Researcher: The target is a bacterial DUF3703 domain-containing protein, with this sequence: MATLFLPAVLRPPYYAELAAARAAYLRQEPATAFHHLERAHVLGQRWAFPHTQVHLLMLRHGLRIGSRREVLGQIPRVMLGFLGSLVGRVPIGNTGGANVPAEQPMPIPADLEAWLRLD

The starting design is a 71-residue minibinder: GFREFRKAIREAVKALPPEKREFVLRDLKEVVRELIRIARKYEGDEEANENISFLLDDEEELDEMLEEEEQ

A model of the two together, with the target as the first chain:
């Protein structure tokens, strides 16, 4: 149960990042949009549903910009991300894109770390 | 490997509250089916073919789990 849903304290910053990504797409700034998806991934990766949601959005990003590598890289990440979160084995701080190794932990930006500490 | 991945799916679903299992399995199956559709657009690419292969096995496993839950 505790591994499925984003905790209430993290919902405001998580959905703010998703909204910012959507706004960036509307401005035709896909690189900016993807940066927001990376931040949402860091916030949500510990819970199966938000983790999967972000990878699906990254997959859609790959389709939107015509990136074969992002599309094909995200497919296994959707499935592995769901399972990893469900069993509590995620590389903390990973940004989620196909441009980074899927299992590599990464430093968490200070503002996101502050939110994650409240959980 | 692959066999250990399928065991992980079953173990993870069994850790869920029983009332959520069928819902999660159905959602996950829809995701797997959409991923197959997308991967088939790149059929011929070795990575895409590998994705299709493991996704088809995952779909079969999810179908079996759904049958078990519905009985």

How does it sit on the target?

Modeller: Its three helices cover a mostly helical, hydrophobic surface. Helix 1 meets target M79, L83 and L86, helix 2 runs from target F49 past I75 to R68, and helix 3 lies against target L72 and P76. Every structure and effect described here comes from a computed prediction of the interface, not from measurement.

Researcher: What does L16->E do, in the binder's first loop?

Modeller: It ranks far lower than the starting design. Binder L16 rests against target L4, whereas glutamate only grazes target M1 and L4. A charged side chain is probably a poor partner for these nonpolar residues.

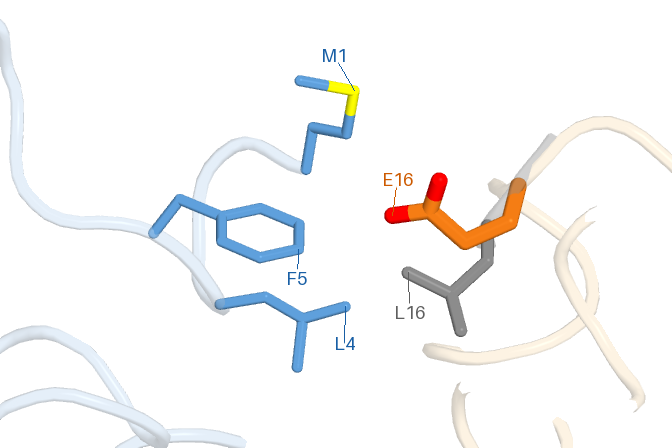
L16->E near target M1, L4 and F5, with the old side chain in gray laid onto the new pose, the new one in orange and target residues in blue. In every panel, a dashed line is a polar contact in that particular model; the text counts only contacts that most of the models share.

Researcher: And K7->E in helix 1, with K20->R and L35->Q in helix 2?

Modeller: That mutant comes out far behind. Binder position 7 has no stable target contact either way, and R20 loses the lysine's contact with target M1. Binder L35 nestles among target I75, V78 and M79, while glutamine keeps V78 and hydrogen bonds to the I75 backbone. A polar group in this greasy patch is a plausible cause, but the mutations are not separated.

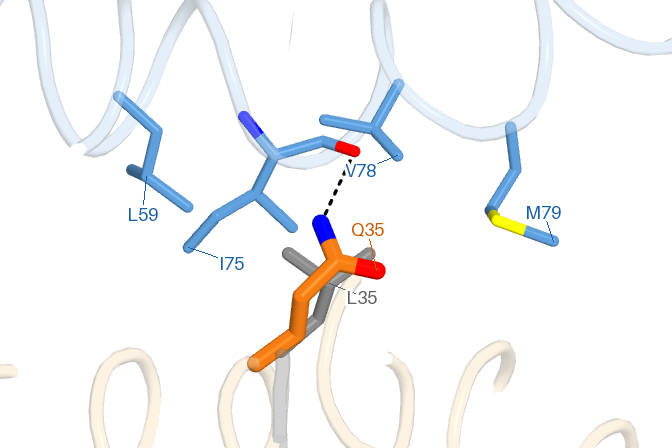
L35->Q beside target L59, I75, V78 and M79.

Researcher: What about L35->S and I38->A in helix 2, plus L55->K in helix 3?

Modeller: It ranks far lower, with no reliable pose from which to read new contacts. Originally, binder L35 covers the patch around target I75, binder I38 meets target L59 and L63, and binder L55 skims target I75 and M79. Shrinking two hydrophobic side chains and adding a charge nearby may undermine the middle of the interface.

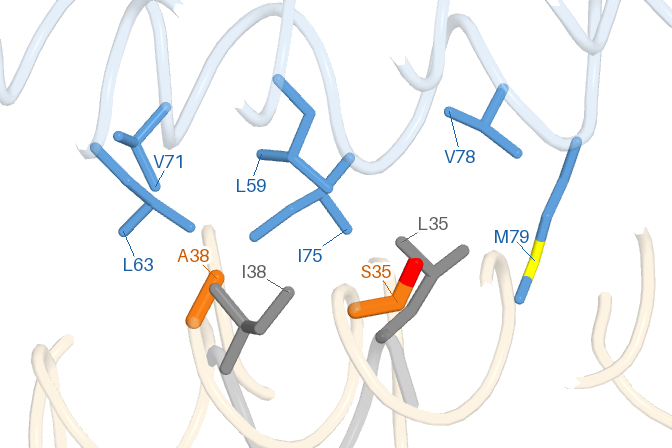
I38->A and L35->S with target L59, L63, V71, I75, V78 and M79.

Researcher: How does N51->I in helix 3 fare?

Modeller: It falls behind in the prediction. Binder N51 hydrogen bonds to the backbone of target L72 and touches I75. Isoleucine contacts both, but its side chain cannot make that bond, which may explain the drop. Binder F54 also loses contact with target P76.

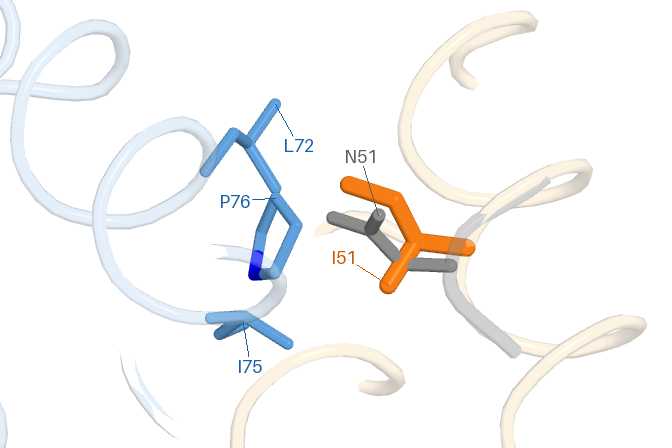
N51->I beside target L72, I75 and P76.

Researcher: And D45->F, in the binder's second loop?

Modeller: This ranks lower. Binder D45 forms a salt bridge with target R68, whereas phenylalanine merely lies against the arginine. Added bulk seems a poor substitute for the complementary charge.

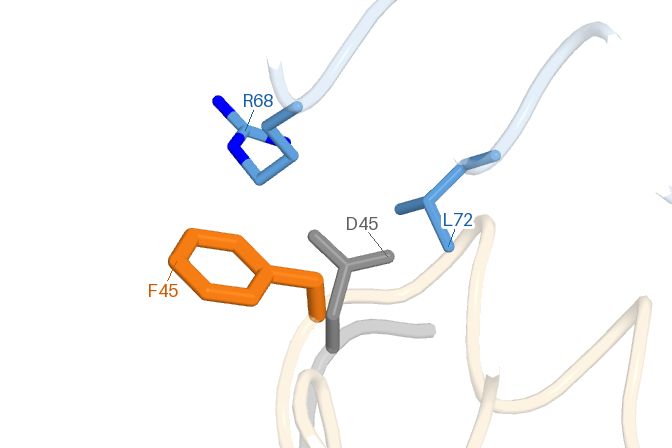
D45->F near target R68 and L72.

Researcher: What happens with L35->K alone?

Modeller: The mutant comes out far behind and cannot be placed with confidence. Lysine would bring a charge to where leucine meets target I75, V78 and M79. Burying a charge without a partner is costly, which likely matters here.

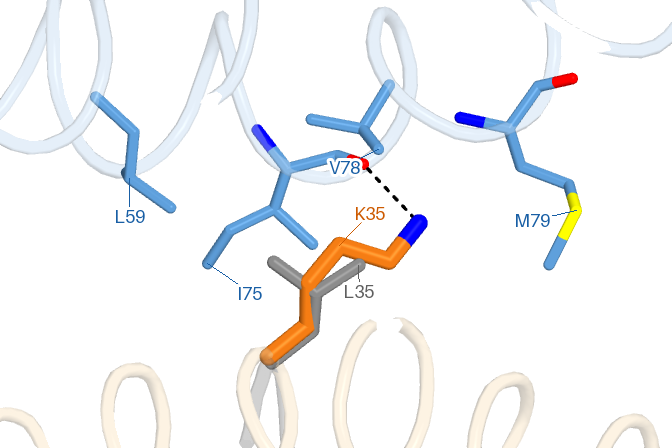
L35->K with target L59, I75, V78 and M79.

Researcher: Take A8->F, L16->F and K20->R together, spanning helix 1 to the start of helix 2.

Modeller: Together they rank lower. Binder F8 reaches target L83 and V87, where alanine only brushes L83, and binder F16 still meets target L4. However, binder positions 17 and 20 both lose target M1. The extra aromatic surface brings no net benefit, though no single mutation can be blamed.

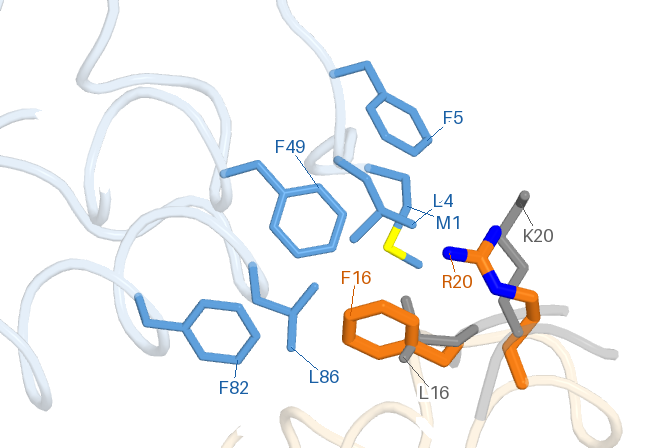
L16->F and K20->R with target M1, L4, F5, F49, F82 and L86.

Researcher: What of V24->T in helix 2, with F54->V and L55->P in helix 3?

Modeller: That combination lands far behind, without a trustworthy pose. In the starting design, binder F54 leans on target P76, while binder V24 and L55 make only glancing contact. Proline tends to break helices, so it is a suspect, but the other mutations may contribute.

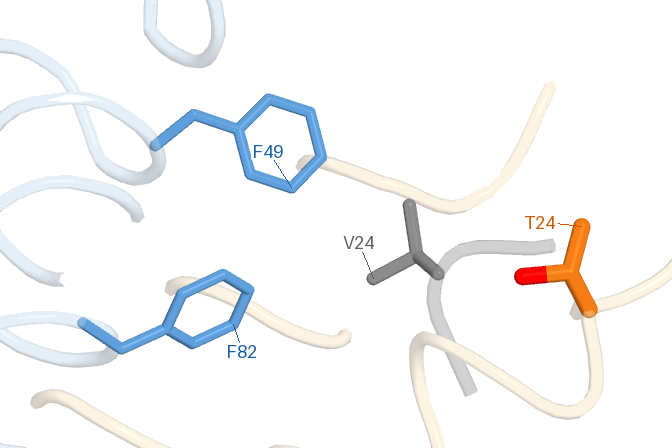
V24->T near target F49 and F82, with the mutant laid onto the earlier design's pose.

Researcher: And Y42->I, late in helix 2?

Modeller: It ranks far lower, and its placement is uncertain. The ring of binder Y42 spreads across target R68, V71 and L72. A shorter, branched side chain probably cannot span that surface.

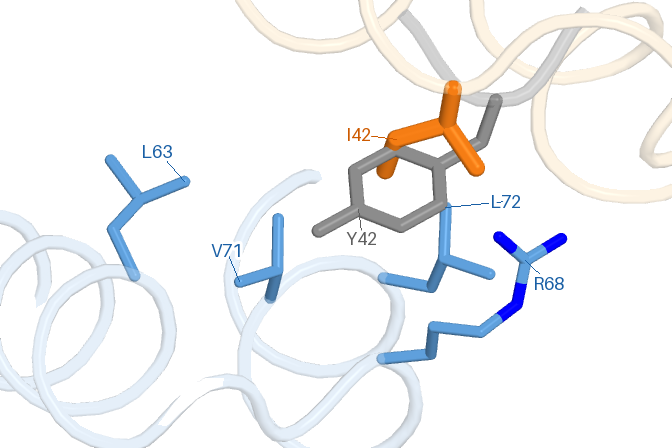
Y42->I with target L63, R68, V71 and L72.

Researcher: What does V13->M in helix 1 do?

Modeller: It comes out about level, so the starting design remains the best design so far. Neither side chain makes lasting contact with the target, which fits the lack of effect.

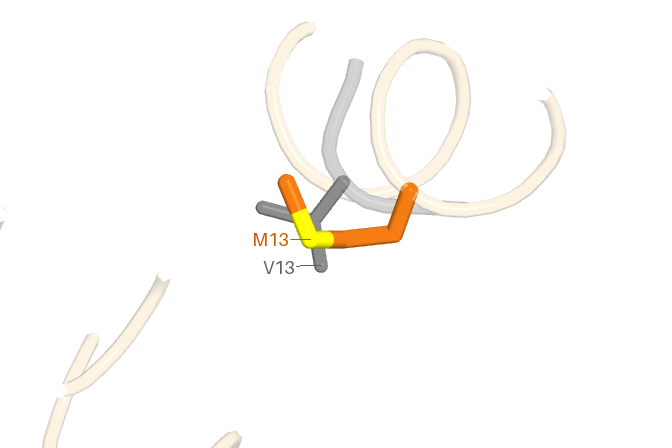
V13->M, with the old binder laid onto the new pose and no target residue close enough to draw.

Researcher: How about N51->Q in helix 3?

Modeller: It comes out ahead and is carried forward in the best design so far. Like asparagine, glutamine hydrogen bonds to the backbone of target L72 and touches I75. Its extra length may suit that bond, but the contacts do not explain the gain. Binder F54 loses target P76 here too, so that loss alone is unlikely to explain the isoleucine result.

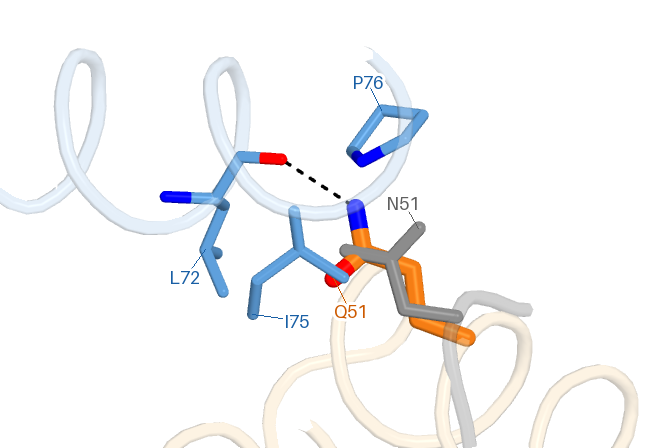
N51->Q beside target L72, I75 and P76.

Researcher: On that background, what about F23->I and L28->F in helix 2, with E47->D in helix 3?

Modeller: The mutant ranks lower. Binder F28 keeps the leucine's contacts with target M79 and F82, but binder position 23 loses target F49, and position 47 loses target L72. The smaller I23 and D47 may fall short of their partners. New contacts from binder L55 and D58 to target M79 apparently do not compensate.

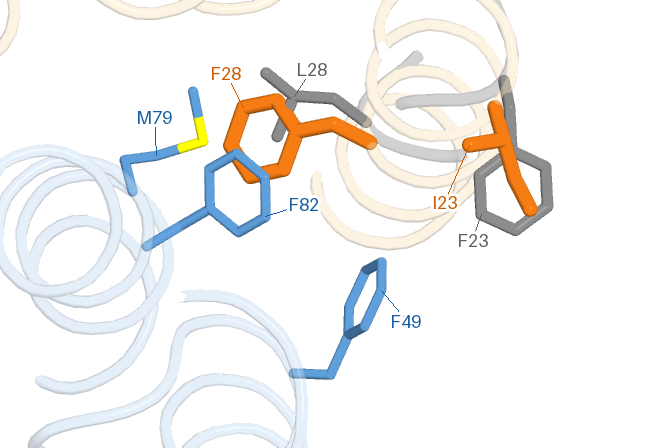
L28->F and F23->I with target F49, M79 and F82.

Researcher: And binder F5->Y, in helix 1?

Modeller: It ranks higher, so Y5 joins Q51 in the best design so far. The ring still lies against target M79, L80 and L83, and the added hydroxyl hydrogen bonds to the M79 backbone. Gaining a polar anchor while keeping the packing is the likely advantage.

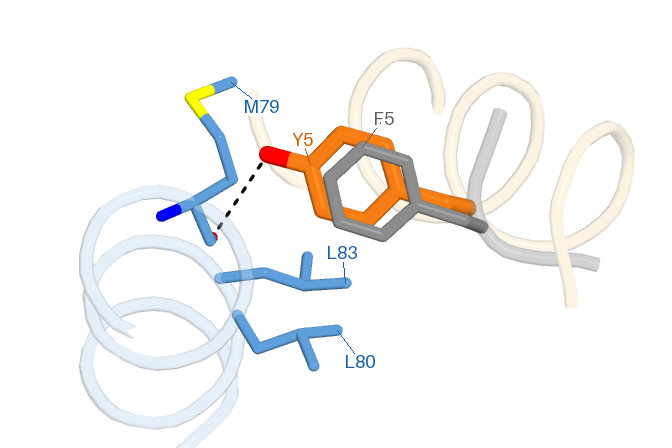
F5->Y beside target M79, L80 and L83.

Researcher: What does L35->M do in helix 2?

Modeller: It comes out far behind. Methionine keeps target I75 and V78, but trades M79 for L56 and L59. Binder Y5 also loses its hydrogen bond and its packing with target M79 and L80, touching V87 instead. This suggests that leucine's shape helps seat the binder, and that being hydrophobic is not enough.

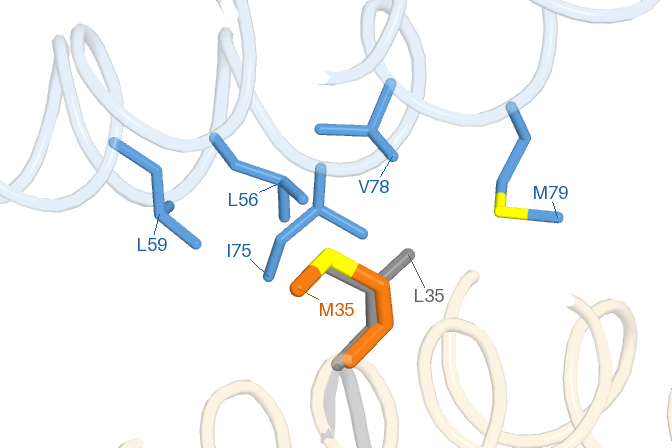
L35->M with target L56, L59, I75, V78 and M79.

Researcher: And Y42->F in the same helix?

Modeller: The prediction ranks it far lower. Phenylalanine lacks only the hydroxyl and meets the same target residues, R68, V71 and L72, so the contacts leave this drop unexplained.

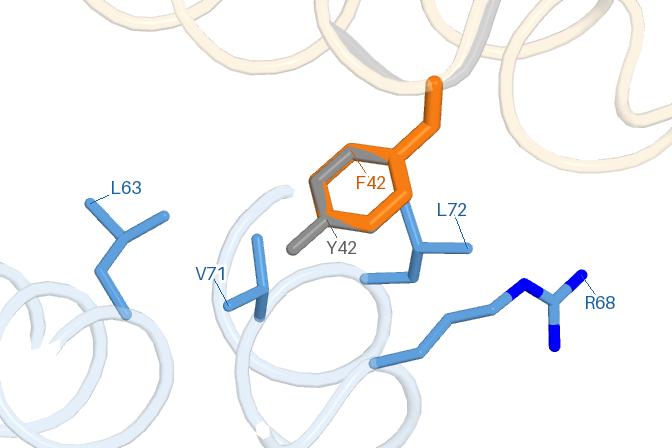
Y42->F beside target L63, R68, V71 and L72.

Researcher: How does Q51->H in helix 3 compare?

Modeller: It ranks about the same, and Q51 stays. Histidine preserves the bond to the backbone of target L72 and the contact with I75, while adding packing against L72 and P76. Across the variants at this position, hydrogen bonding seems to matter more than extra packing.

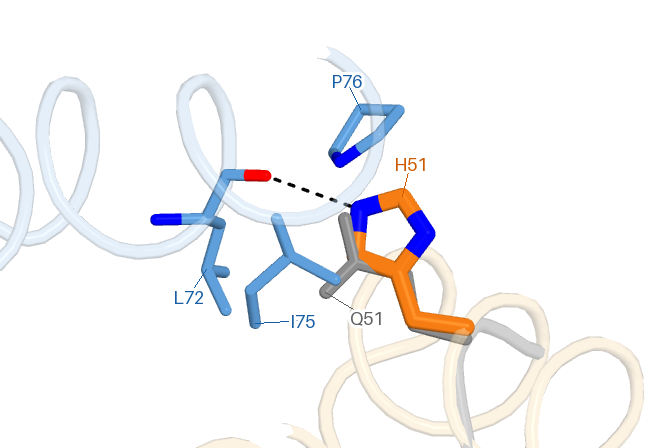
Q51->H beside target L72, I75 and P76.

Researcher: What about D27->T and Y42->F in helix 2, with D58->L in helix 3?

Modeller: This mutant comes out ahead and becomes the best design so far. Binder T27 settles against target F49 and binder L58 against target M79, residues the aspartates scarcely reach. Binder F42 retains target R68, V71 and L72. Since Y42->F alone ranks far lower, the gain plausibly comes from replacing charges beside hydrophobic surface, though the shares of T27 and L58 are unknown.

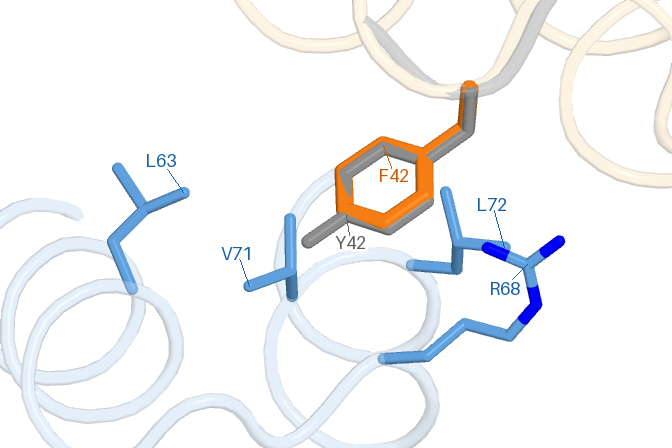
Y42->F in the combined mutant, with target L63, R68, V71 and L72.

Researcher: Which design is best overall?

Modeller: The one carrying F5->Y, D27->T, Y42->F, N51->Q and D58->L. It ranks far higher than the start, and its interface is predicted with confidence. Its sequence is: GFREYRKAIREAVKALPPEKREFVLRTLKEVVRELIRIARKFEGDEEANEQISFLLDLEEELDEMLEEEEQ

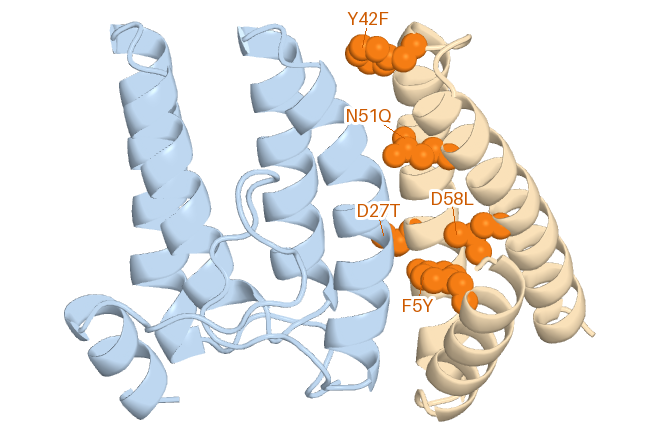
The whole final complex, with the target in pale blue, the binder in pale orange and side chains that differ from the start as orange spheres.

Researcher: So what does this target want from a binder?

Modeller: The predictions favor a closely fitted hydrophobic face. That means leucine at binder position 35 against target I75, V78 and M79, a nonpolar residue at 16 against target L4, and an aromatic ring at 42. Tyrosine is the safer ring there, as phenylalanine comes out ahead only alongside T27 and L58. Evidence from combined mutations also supports those uncharged residues beside target F49 and M79, and keeping binder F23 and I38.

Polar groups are favored where they have a specific partner: binder Y5 with the backbone of target M79, binder Q51 or H51 with the backbone of target L72, and binder D45 with target R68. The predictions argue against charge at binder positions 16 and 35, even a mild change of shape at 35, and purely hydrophobic replacements at 45 or 51. More tentatively, they argue against proline within helix 3.